# Reading an antibody interface on a RelE/StbE family toxin

The target is a RelE/StbE family addiction module toxin from *Methylopila*; the sequence may be one domain of it. The binder is an antibody Fv, a heavy and a light variable domain.

Target sequence: MIVRYTARARDHLRAIGDHIGQDDPIAAGRVLDRIGQAVSRLEAFPLSGRRGRRRGSYELLVPRLPYIVVYRMREDYVDILGVFHAARHPSTRTKP

Starting design, heavy then light chain: VH: EVQLVQSGAEVKKPGSSVKVSCKASGYIFRFFLMHWVRQAPGQGLEWIGYIGPNSGKTKYAQKFQGRVTLTSDKSTSTAYMELSSLRSEDTAVYYCAREGDDNGGMGVWGQGTTVTVSS VL: DIQMTQSPSSLSASVGDRVTITCRASEHIDNELSWYQQKPGKVPKLLIYNANNLHEGVPSRFSGSGSGTDFTLTISSLQPEDVATYYCQHSYTSPWTFGQGTRLEIK

Folding the sequences together gives this model.
Amino acid sequence: MIVRYTARARDHLRAIGDHIGQDDPIAAGRVLDRIGQAVSRLEAFPLSGRRGRRRGSYELLVPRLPYIVVYRMREDYVDILGVFHAARHPSTRTKP
Amino acid sequence: EVQLVQSGAEVKKPGSSVKVSCKASGYIFRFFLMHWVRQAPGQGLEWIGYIGPNSGKTKYAQKFQGRVTLTSDKSTSTAYMELSSLRSEDTAVYYCAREGDDNGGMGVWGQGTTVTVSS
Amino acid sequence: DIQMTQSPSSLSASVGDRVTITCRASEHIDNELSWYQQKPGKVPKLLIYNANNLHEGVPSRFSGSGSGTDFTLTISSLQPEDVATYYCQHSYTSPWTFGQGTRLEIK
């Protein structure tokens, strides 16, 4: 499968990068790279996220970062629907 | 402003290879698929393949499988298409094109690179 | 591979006419169809994506409809600047095949 980003997801990622980059442009780049790495793994392991709140959606917690990637699976594609901060996302998951 | 700027025209001999570059600017390169399309003189549009610049994953039309290689360099925001074992029927204008919003079609096109294969 | 067949191959119409171009997919493609305009000597330009969404900057006289296998591009009132070749293309699965094109001319 191949990852695609919706316009909404791209806007979310731009906002994340801009917010962090106001104070630390290098940190902004690292955060976007880590999100990108987590997202790219969905190409091989599209079921590694949990079922999302909407029917047919899934949620992936980005390792070691407070971000949740919301996505859906299509025949050839993993469509990234949004990227949300875990504290502000209604489907916040708790760790054991 | 979103732009795709391609490398210049090429004249090649049969059996050789060509590598066309496509420099992207004005957007976050890794968030958009990059497509390659060609158009022979007086002919329609022909899809070659795409690359996901974040992962480097590619898909090719069967006609080009084994002869085409798509690559990209995130640090320079540049995509590349290499076509080997050139024949006279590979004479065409080659375009890079970025996917559009909401994954719809190809919204931004490079200016095209004319590749002429002559004996 | 999914084949895309356009009709007609060419047509002539008068300024102000309603123009309809059709595209048929050999297999079901949901709504994953795009329309492009290519004027002579120019690069292709996206008009419609996902069957019926107007791309930014495209005049509202252009519209798209259809789903599944049968799709239509409509120009509600033909203008002189609409002289071009029009292509459909699906994005449902690889390869992203184009239709053969429809050449539109003014009478």

Residues are numbered sequentially along each chain. Structures and binding outcomes alike are computed here, not measured in a laboratory.

The site on the target joins helices to neighbouring strands and loops. Its charge is mixed. Arg4, Arg10, Arg14 and Arg74 offer positive charge, while Asp33, Glu43, Glu75 and Asp76 offer negative charge. Between them lie greasy or aromatic surfaces: Ile2, Tyr5, Leu13, Leu32 and Tyr77.

In the starting model, heavy Phe31, Phe32 and Leu33 pack against this surface, heavy Glu99 pairs with target Arg10, and light Glu32 pairs with target Arg4 and Arg74. Each variant below is compared with the incumbent, the best design so far.

## Heavy Gly100Glu

Heavy Gly100 sits in CDR-H3, grazing target Arg10. The swap adds a long, acidic side chain.

The variant ranks worse, so the incumbent stays. Glu100 does hydrogen-bond to Arg10, but through its backbone, not its new carboxylate. Nearby, heavy Glu99 trades its salt bridge with Arg10 for one with Arg4, and heavy Asn103 stops packing against Arg4. A bulky charge in place of glycine probably disturbs a loop that already serves these arginines.

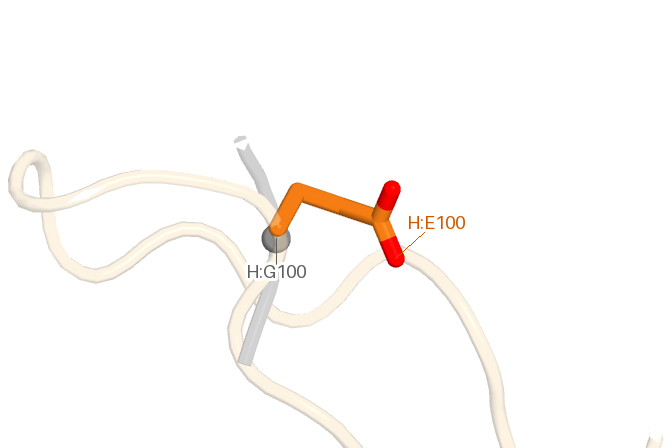
Heavy Gly100Glu, with the old side chain in gray and the new one in orange; no target residue, which would be blue, is close enough to be drawn. Dashes in these pictures mark polar contacts in a single prediction; the discussion ignores those that don't recur across predictions.

## Heavy Arg30Tyr + Lys57Gln + Asp102Met

Three heavy-chain swaps arrive together. Arg30, in CDR-H1, forms a salt bridge with target Asp33; Lys57, in CDR-H2, packs against Glu43; Asp102, in CDR-H3, hydrogen-bonds to the backbone of Ala7.

This variant is inferior by the score and is not carried forward. Tyr30 only brushes Tyr5, Leu32 and Asp33, Gln57 still packs against Glu43, and Met102 packs against Ala7 without the hydrogen bond. Lost polar pairing may contribute, but the bundle cannot say which swap matters.

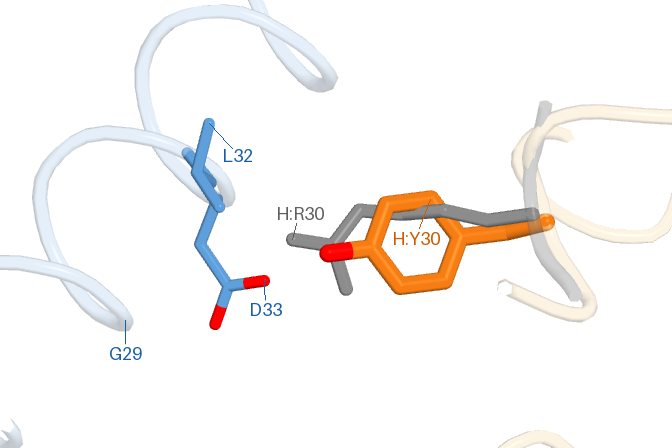
Heavy Arg30Tyr beside target Gly29, Leu32 and Asp33.

## Heavy Leu33Val

Heavy Leu33, in CDR-H1, packs against target Ile2 and Arg4. Valine is also hydrophobic, but shorter.

The prediction puts the two designs about level, and the incumbent is kept. Val33 merely grazes Arg4, and light Glu32 loses its salt bridge with that arginine. In partial exchange, heavy Pro53 and Asn54 pack against Tyr5. The smaller side chain likely reaches less of the surface, with the new contacts making up the difference.

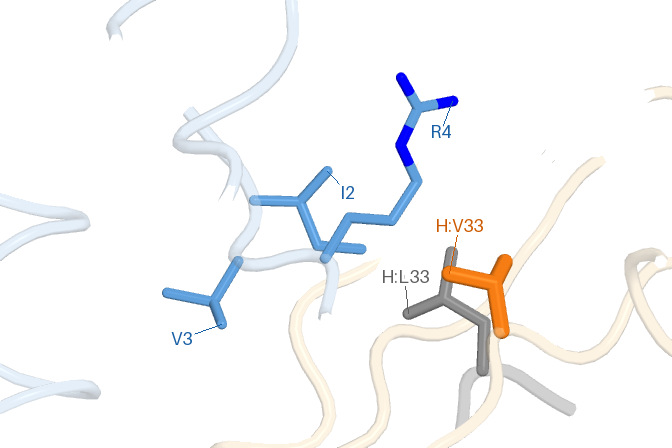
Heavy Leu33Val beside target Ile2, Val3 and Arg4.

## Heavy Arg30Pro + Leu33Arg + Glu99Tyr

Here the heavy chain changes at Arg30, which pairs with target Asp33; at Leu33, which packs against Ile2 and Arg4; and at Glu99, in CDR-H3, which pairs with Arg10.

The variant comes out far behind in the prediction, leaving the incumbent in place. The model finds no reliable way to dock it, so no new contacts can be read. The charge changes look unfavourable: Leu33Arg brings positive charge towards Arg4, and Glu99Tyr removes a negative partner from Arg10. Their separate effects remain unknown.

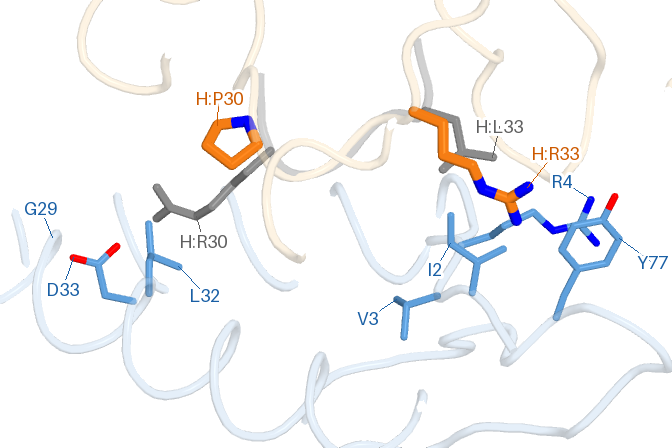
Heavy Leu33Arg and Arg30Pro, laid onto the earlier design's pose, near target Ile2, Val3, Arg4, Gly29, Leu32, Asp33 and Tyr77.

## Heavy Ile28Met

Heavy Ile28, in CDR-H1, has no steady contact with the target. Methionine keeps the hydrophobic character in a longer, more flexible side chain.

The swap is predicted to strengthen binding, and Met28 joins the incumbent. It now packs against target Arg10, Leu13 and Arg14, while light Asp30 gains a salt bridge with Arg74. Extra hydrophobic reach is the likely advantage: methionine can cover both Leu13 and the carbon-rich parts of the arginines.

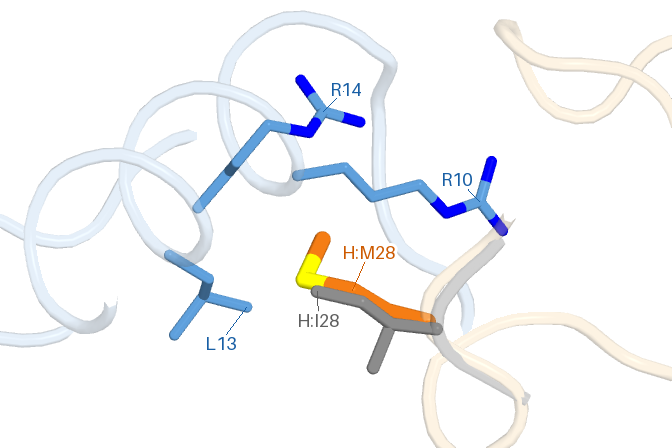
Heavy Ile28Met beside target Arg10, Leu13 and Arg14.

## Heavy Tyr50Ile

Heavy Tyr50, in CDR-H2, packs against target Ile2. Isoleucine is smaller and lacks the ring and hydroxyl.

This variant ranks better, so Ile50 is carried forward alongside Met28. Yet Ile50 itself only skims Ile2. Heavy Lys59 packs there instead, and light Trp96 packs against Tyr77. Against that, heavy Gly100 loses a backbone hydrogen bond to Arg10, and heavy Asp102 loses its bond to the backbone of Ala7. Perhaps the smaller residue makes room for its neighbours; the contacts alone do not settle it.

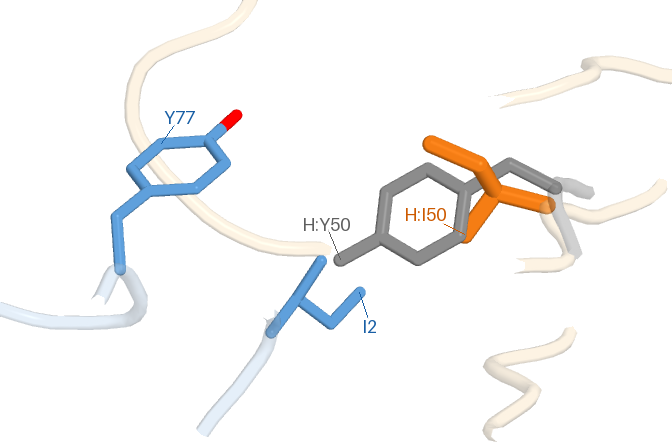
Heavy Tyr50Ile beside target Ile2 and Tyr77.

## Heavy Arg30Gly + heavy Asp102Gly + light Asp30Ile

Heavy Arg30 still pairs with target Asp33. In the incumbent, heavy Asp102 only grazes Ala7, and light Asp30, in CDR-L1, lies near Arg74 with little direct contact.

The outcome is about even, and none of the three swaps is kept. Heavy Gly30 brushes Tyr5; the other two new residues make no steady contact. Heavy Asn103 also loses its hydrogen bond to the backbone of Tyr5. Heavy Phe31, however, packs against Leu32 and Gly36, and heavy Lys59 against Asp76. These gains may offset the lost polar contacts.

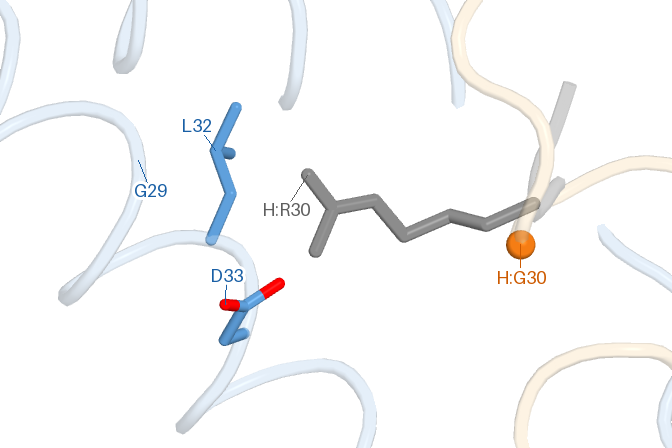
Heavy Arg30Gly beside target Gly29, Leu32 and Asp33.

## Heavy Gly104Glu

Heavy Gly104 lies in CDR-H3 but has no steady target contact. Glutamate adds size and negative charge.

By the score this variant is inferior, and the incumbent is unchanged. Glu104 makes no steady contact either, so the interface offers no direct explanation. Losing glycine's flexibility could affect the loop, but that is only a possibility.

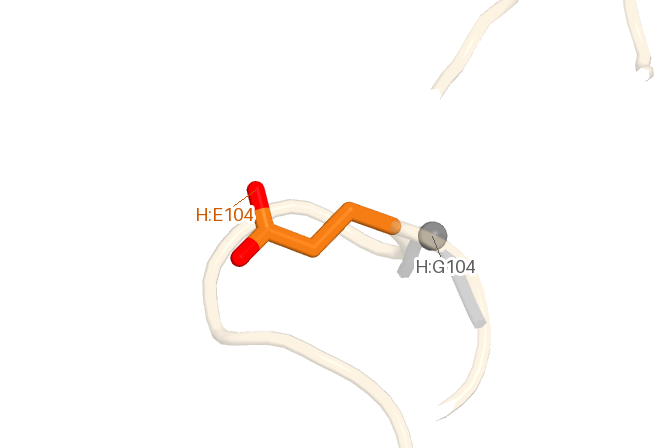
Heavy Gly104Glu, with no target residue close enough to be drawn.

## Heavy Ser55Ala + heavy Glu99Asp + light Ser94Asp

Heavy Ser55, in CDR-H2, hydrogen-bonds to target Glu43. Heavy Glu99 pairs with Arg10, and light Ser94, in CDR-L3, hydrogen-bonds to Asp76 through its backbone.

Binding is predicted to weaken greatly, and all three swaps are dropped. Ala55 only grazes Ser40 and Glu43, whereas Asp99 preserves the salt bridge with Arg10. Light Asp94 hydrogen-bonds to Tyr77 but sits close to the like-charged Asp76. Heavy Met28 also stops packing against Arg10. Charge repulsion at Asp76 is a plausible contributor, though this bundle does not isolate it.

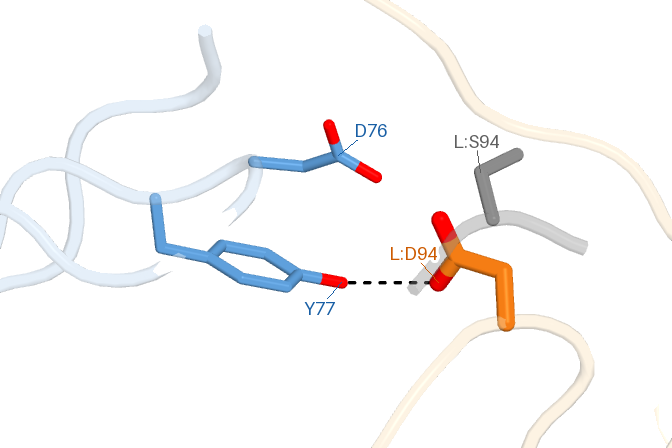
Light Ser94Asp beside target Asp76 and Tyr77.

## Heavy Arg30Gln + Gly52Asn + Asn54Met

Heavy Arg30 pairs with target Asp33. In CDR-H2, heavy Gly52 has no steady contact, while heavy Asn54 packs against Gly36 and hydrogen-bonds to its backbone.

The variant comes out ahead in the prediction, so all three swaps enter the incumbent. Gln30 only grazes Asp33, but Asn52 packs against Ile2 and hydrogen-bonds to Glu43. Met54 keeps the packing against Gly36 without the hydrogen bond. Heavy Phe31 also packs against Leu32, and heavy Lys57 against Ile2. Added polar and hydrophobic contacts may outweigh the lost salt bridge, but the credit cannot be divided.

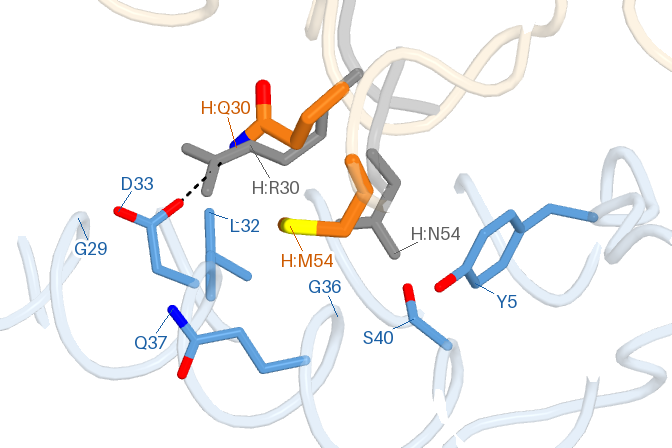
Heavy Asn54Met and Arg30Gln near target Tyr5, Gly29, Leu32, Asp33, Gly36, Gln37 and Ser40.

## Heavy Ser55Thr

Heavy Ser55 hydrogen-bonds to target Glu43. Threonine retains a hydroxyl but adds a methyl group.

The variant ranks worse; serine stays. Thr55 packs against Ser40 and no longer hydrogen-bonds to Glu43. The added bulk probably disfavours the small polar contact that serine makes.

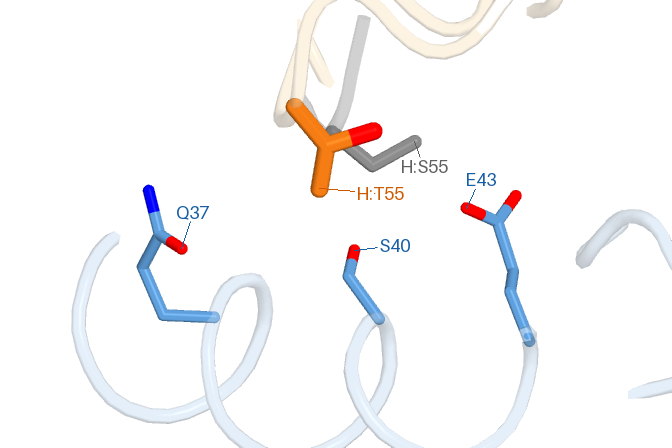
Heavy Ser55Thr beside target Gln37, Ser40 and Glu43.

## Light Ser91Tyr

Light Ser91, in CDR-L3, grazes target Arg4 and Tyr77. Tyrosine is much larger and aromatic.

There is no clear change in predicted binding, and the incumbent keeps serine. Tyr91 hydrogen-bonds to Tyr77 through its backbone, not through the new ring. Light Tyr92 and Thr93 now pack against Glu75, but Thr93 loses its hydrogen bond to Asp76. The exchange of contacts fits a neutral result.

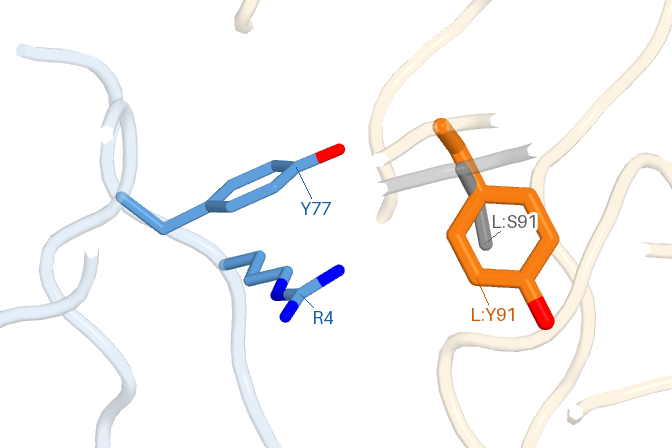
Light Ser91Tyr beside target Arg4 and Tyr77.

## Heavy Leu33Lys

Heavy Leu33 packs against target Ile2 and Arg4. Lysine puts a positive charge at the end of a long chain.

This swap is predicted to weaken binding, so leucine remains. Lys33 still packs against Ile2 and hydrogen-bonds to the backbone of Val3. Even so, heavy Met28 loses its packing against Arg10, and heavy Asn52 and Lys57 lose theirs against Ile2. Positive charge near Arg4 is a likely drawback.

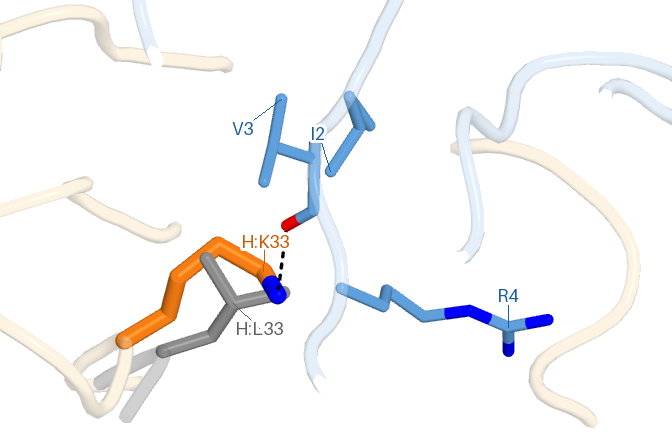
Heavy Leu33Lys beside target Ile2, Val3 and Arg4.

## Heavy Phe31Tyr

Heavy Phe31, in CDR-H1, packs against target Tyr5, Leu13 and Leu32, and its backbone hydrogen-bonds to Arg10. Tyrosine keeps the ring and adds a hydroxyl.

The score hardly separates the two, and phenylalanine is retained. Tyr31 packs against Tyr5, Arg10 and Leu13. Heavy Glu99 loses its salt bridge with Arg10, a loss that the near-level ranking does not explain. The shared aromatic ring probably preserves much of the local fit.

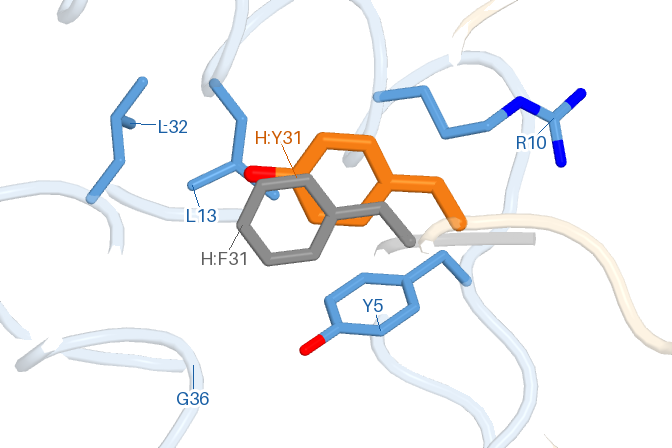
Heavy Phe31Tyr beside target Tyr5, Arg10, Leu13, Leu32 and Gly36.

## Heavy Phe32Arg + heavy Ser55Asn + light Ser94Arg

Heavy Phe32, in CDR-H1, packs against target Arg10. Heavy Ser55 hydrogen-bonds to Glu43, and light Ser94 hydrogen-bonds to Asp76 through its backbone.

The variant ranks far worse, and none of its swaps is adopted. Heavy Arg32 still packs against Arg10 but places like charge beside it. Asn55 retains the bond to Glu43, and light Arg94 forms a salt bridge with Asp76. Heavy Glu99 meanwhile loses its pairing with Arg10. Repulsion at Arg10 may be costly, although the three effects are not separated.

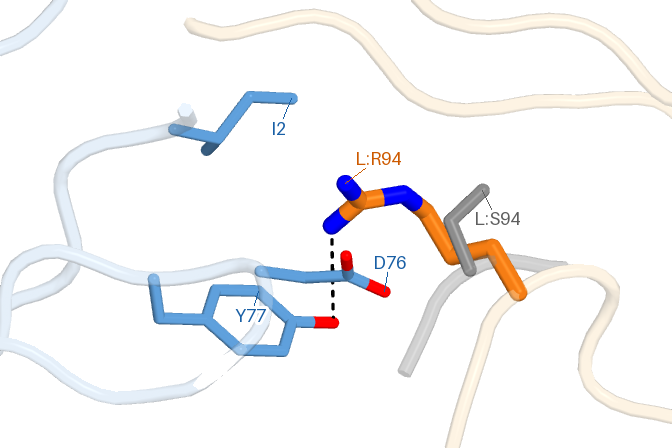
Light Ser94Arg beside target Ile2, Asp76 and Tyr77.

## The final design

The overall best design carries heavy Ile28Met, Arg30Gln, Tyr50Ile, Gly52Asn and Asn54Met; its light chain is unchanged. It ranks far better than the start in the prediction.

Final design, heavy then light chain: VH: EVQLVQSGAEVKKPGSSVKVSCKASGYMFQFFLMHWVRQAPGQGLEWIGIINPMSGKTKYAQKFQGRVTLTSDKSTSTAYMELSSLRSEDTAVYYCAREGDDNGGMGVWGQGTTVTVSS VL: DIQMTQSPSSLSASVGDRVTITCRASEHIDNELSWYQQKPGKVPKLLIYNANNLHEGVPSRFSGSGSGTDFTLTISSLQPEDVATYYCQHSYTSPWTFGQGTRLEIK

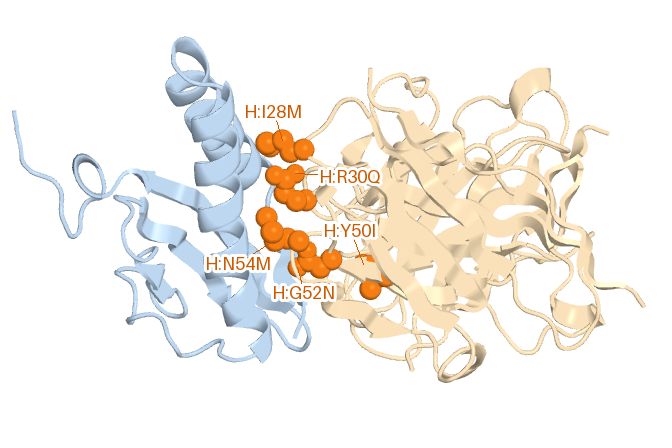
The whole final complex, with the target in pale blue, the binder in pale orange and the side chains that differ from the start as orange spheres.

## What this target wants from a binder

The predictions favor a hydrophobic CDR-H1. Methionine at heavy 28 suits the surface around target Arg10, Leu13 and Arg14. An aromatic residue suits heavy 31, where phenylalanine and tyrosine score alike. At heavy 33, leucine or valine is preferable to lysine; arginine there appears only in a much weaker bundle. Phe32 is worth keeping, though its replacement was never tested alone.

In CDR-H2, isoleucine is favored over tyrosine at heavy 50, and serine over threonine at heavy 55, where it can hydrogen-bond to target Glu43. Asn52 and Met54 are promising, but they improved the design only together with Gln30. The salt bridge from heavy Arg30 to target Asp33 seems dispensable, since designs without it can hold level or improve.

In CDR-H3, acidic Glu99 is a sensible partner for target Arg10, while glycine is favored over glutamate at heavy 100 and 104. On the light chain, Glu32 complements target Arg4 and Arg74, though it was never varied. Position 91 tolerates serine or tyrosine. Keeping Ser94 is the cautious choice: both charged replacements occur in much weaker bundles, so neither is condemned on its own.

Above all, match charge locally: avoid adding positive charge near target Arg4 and Arg10, or negative charge near Asp76. A new contact is not enough if it disturbs the neighbours that already hold the interface.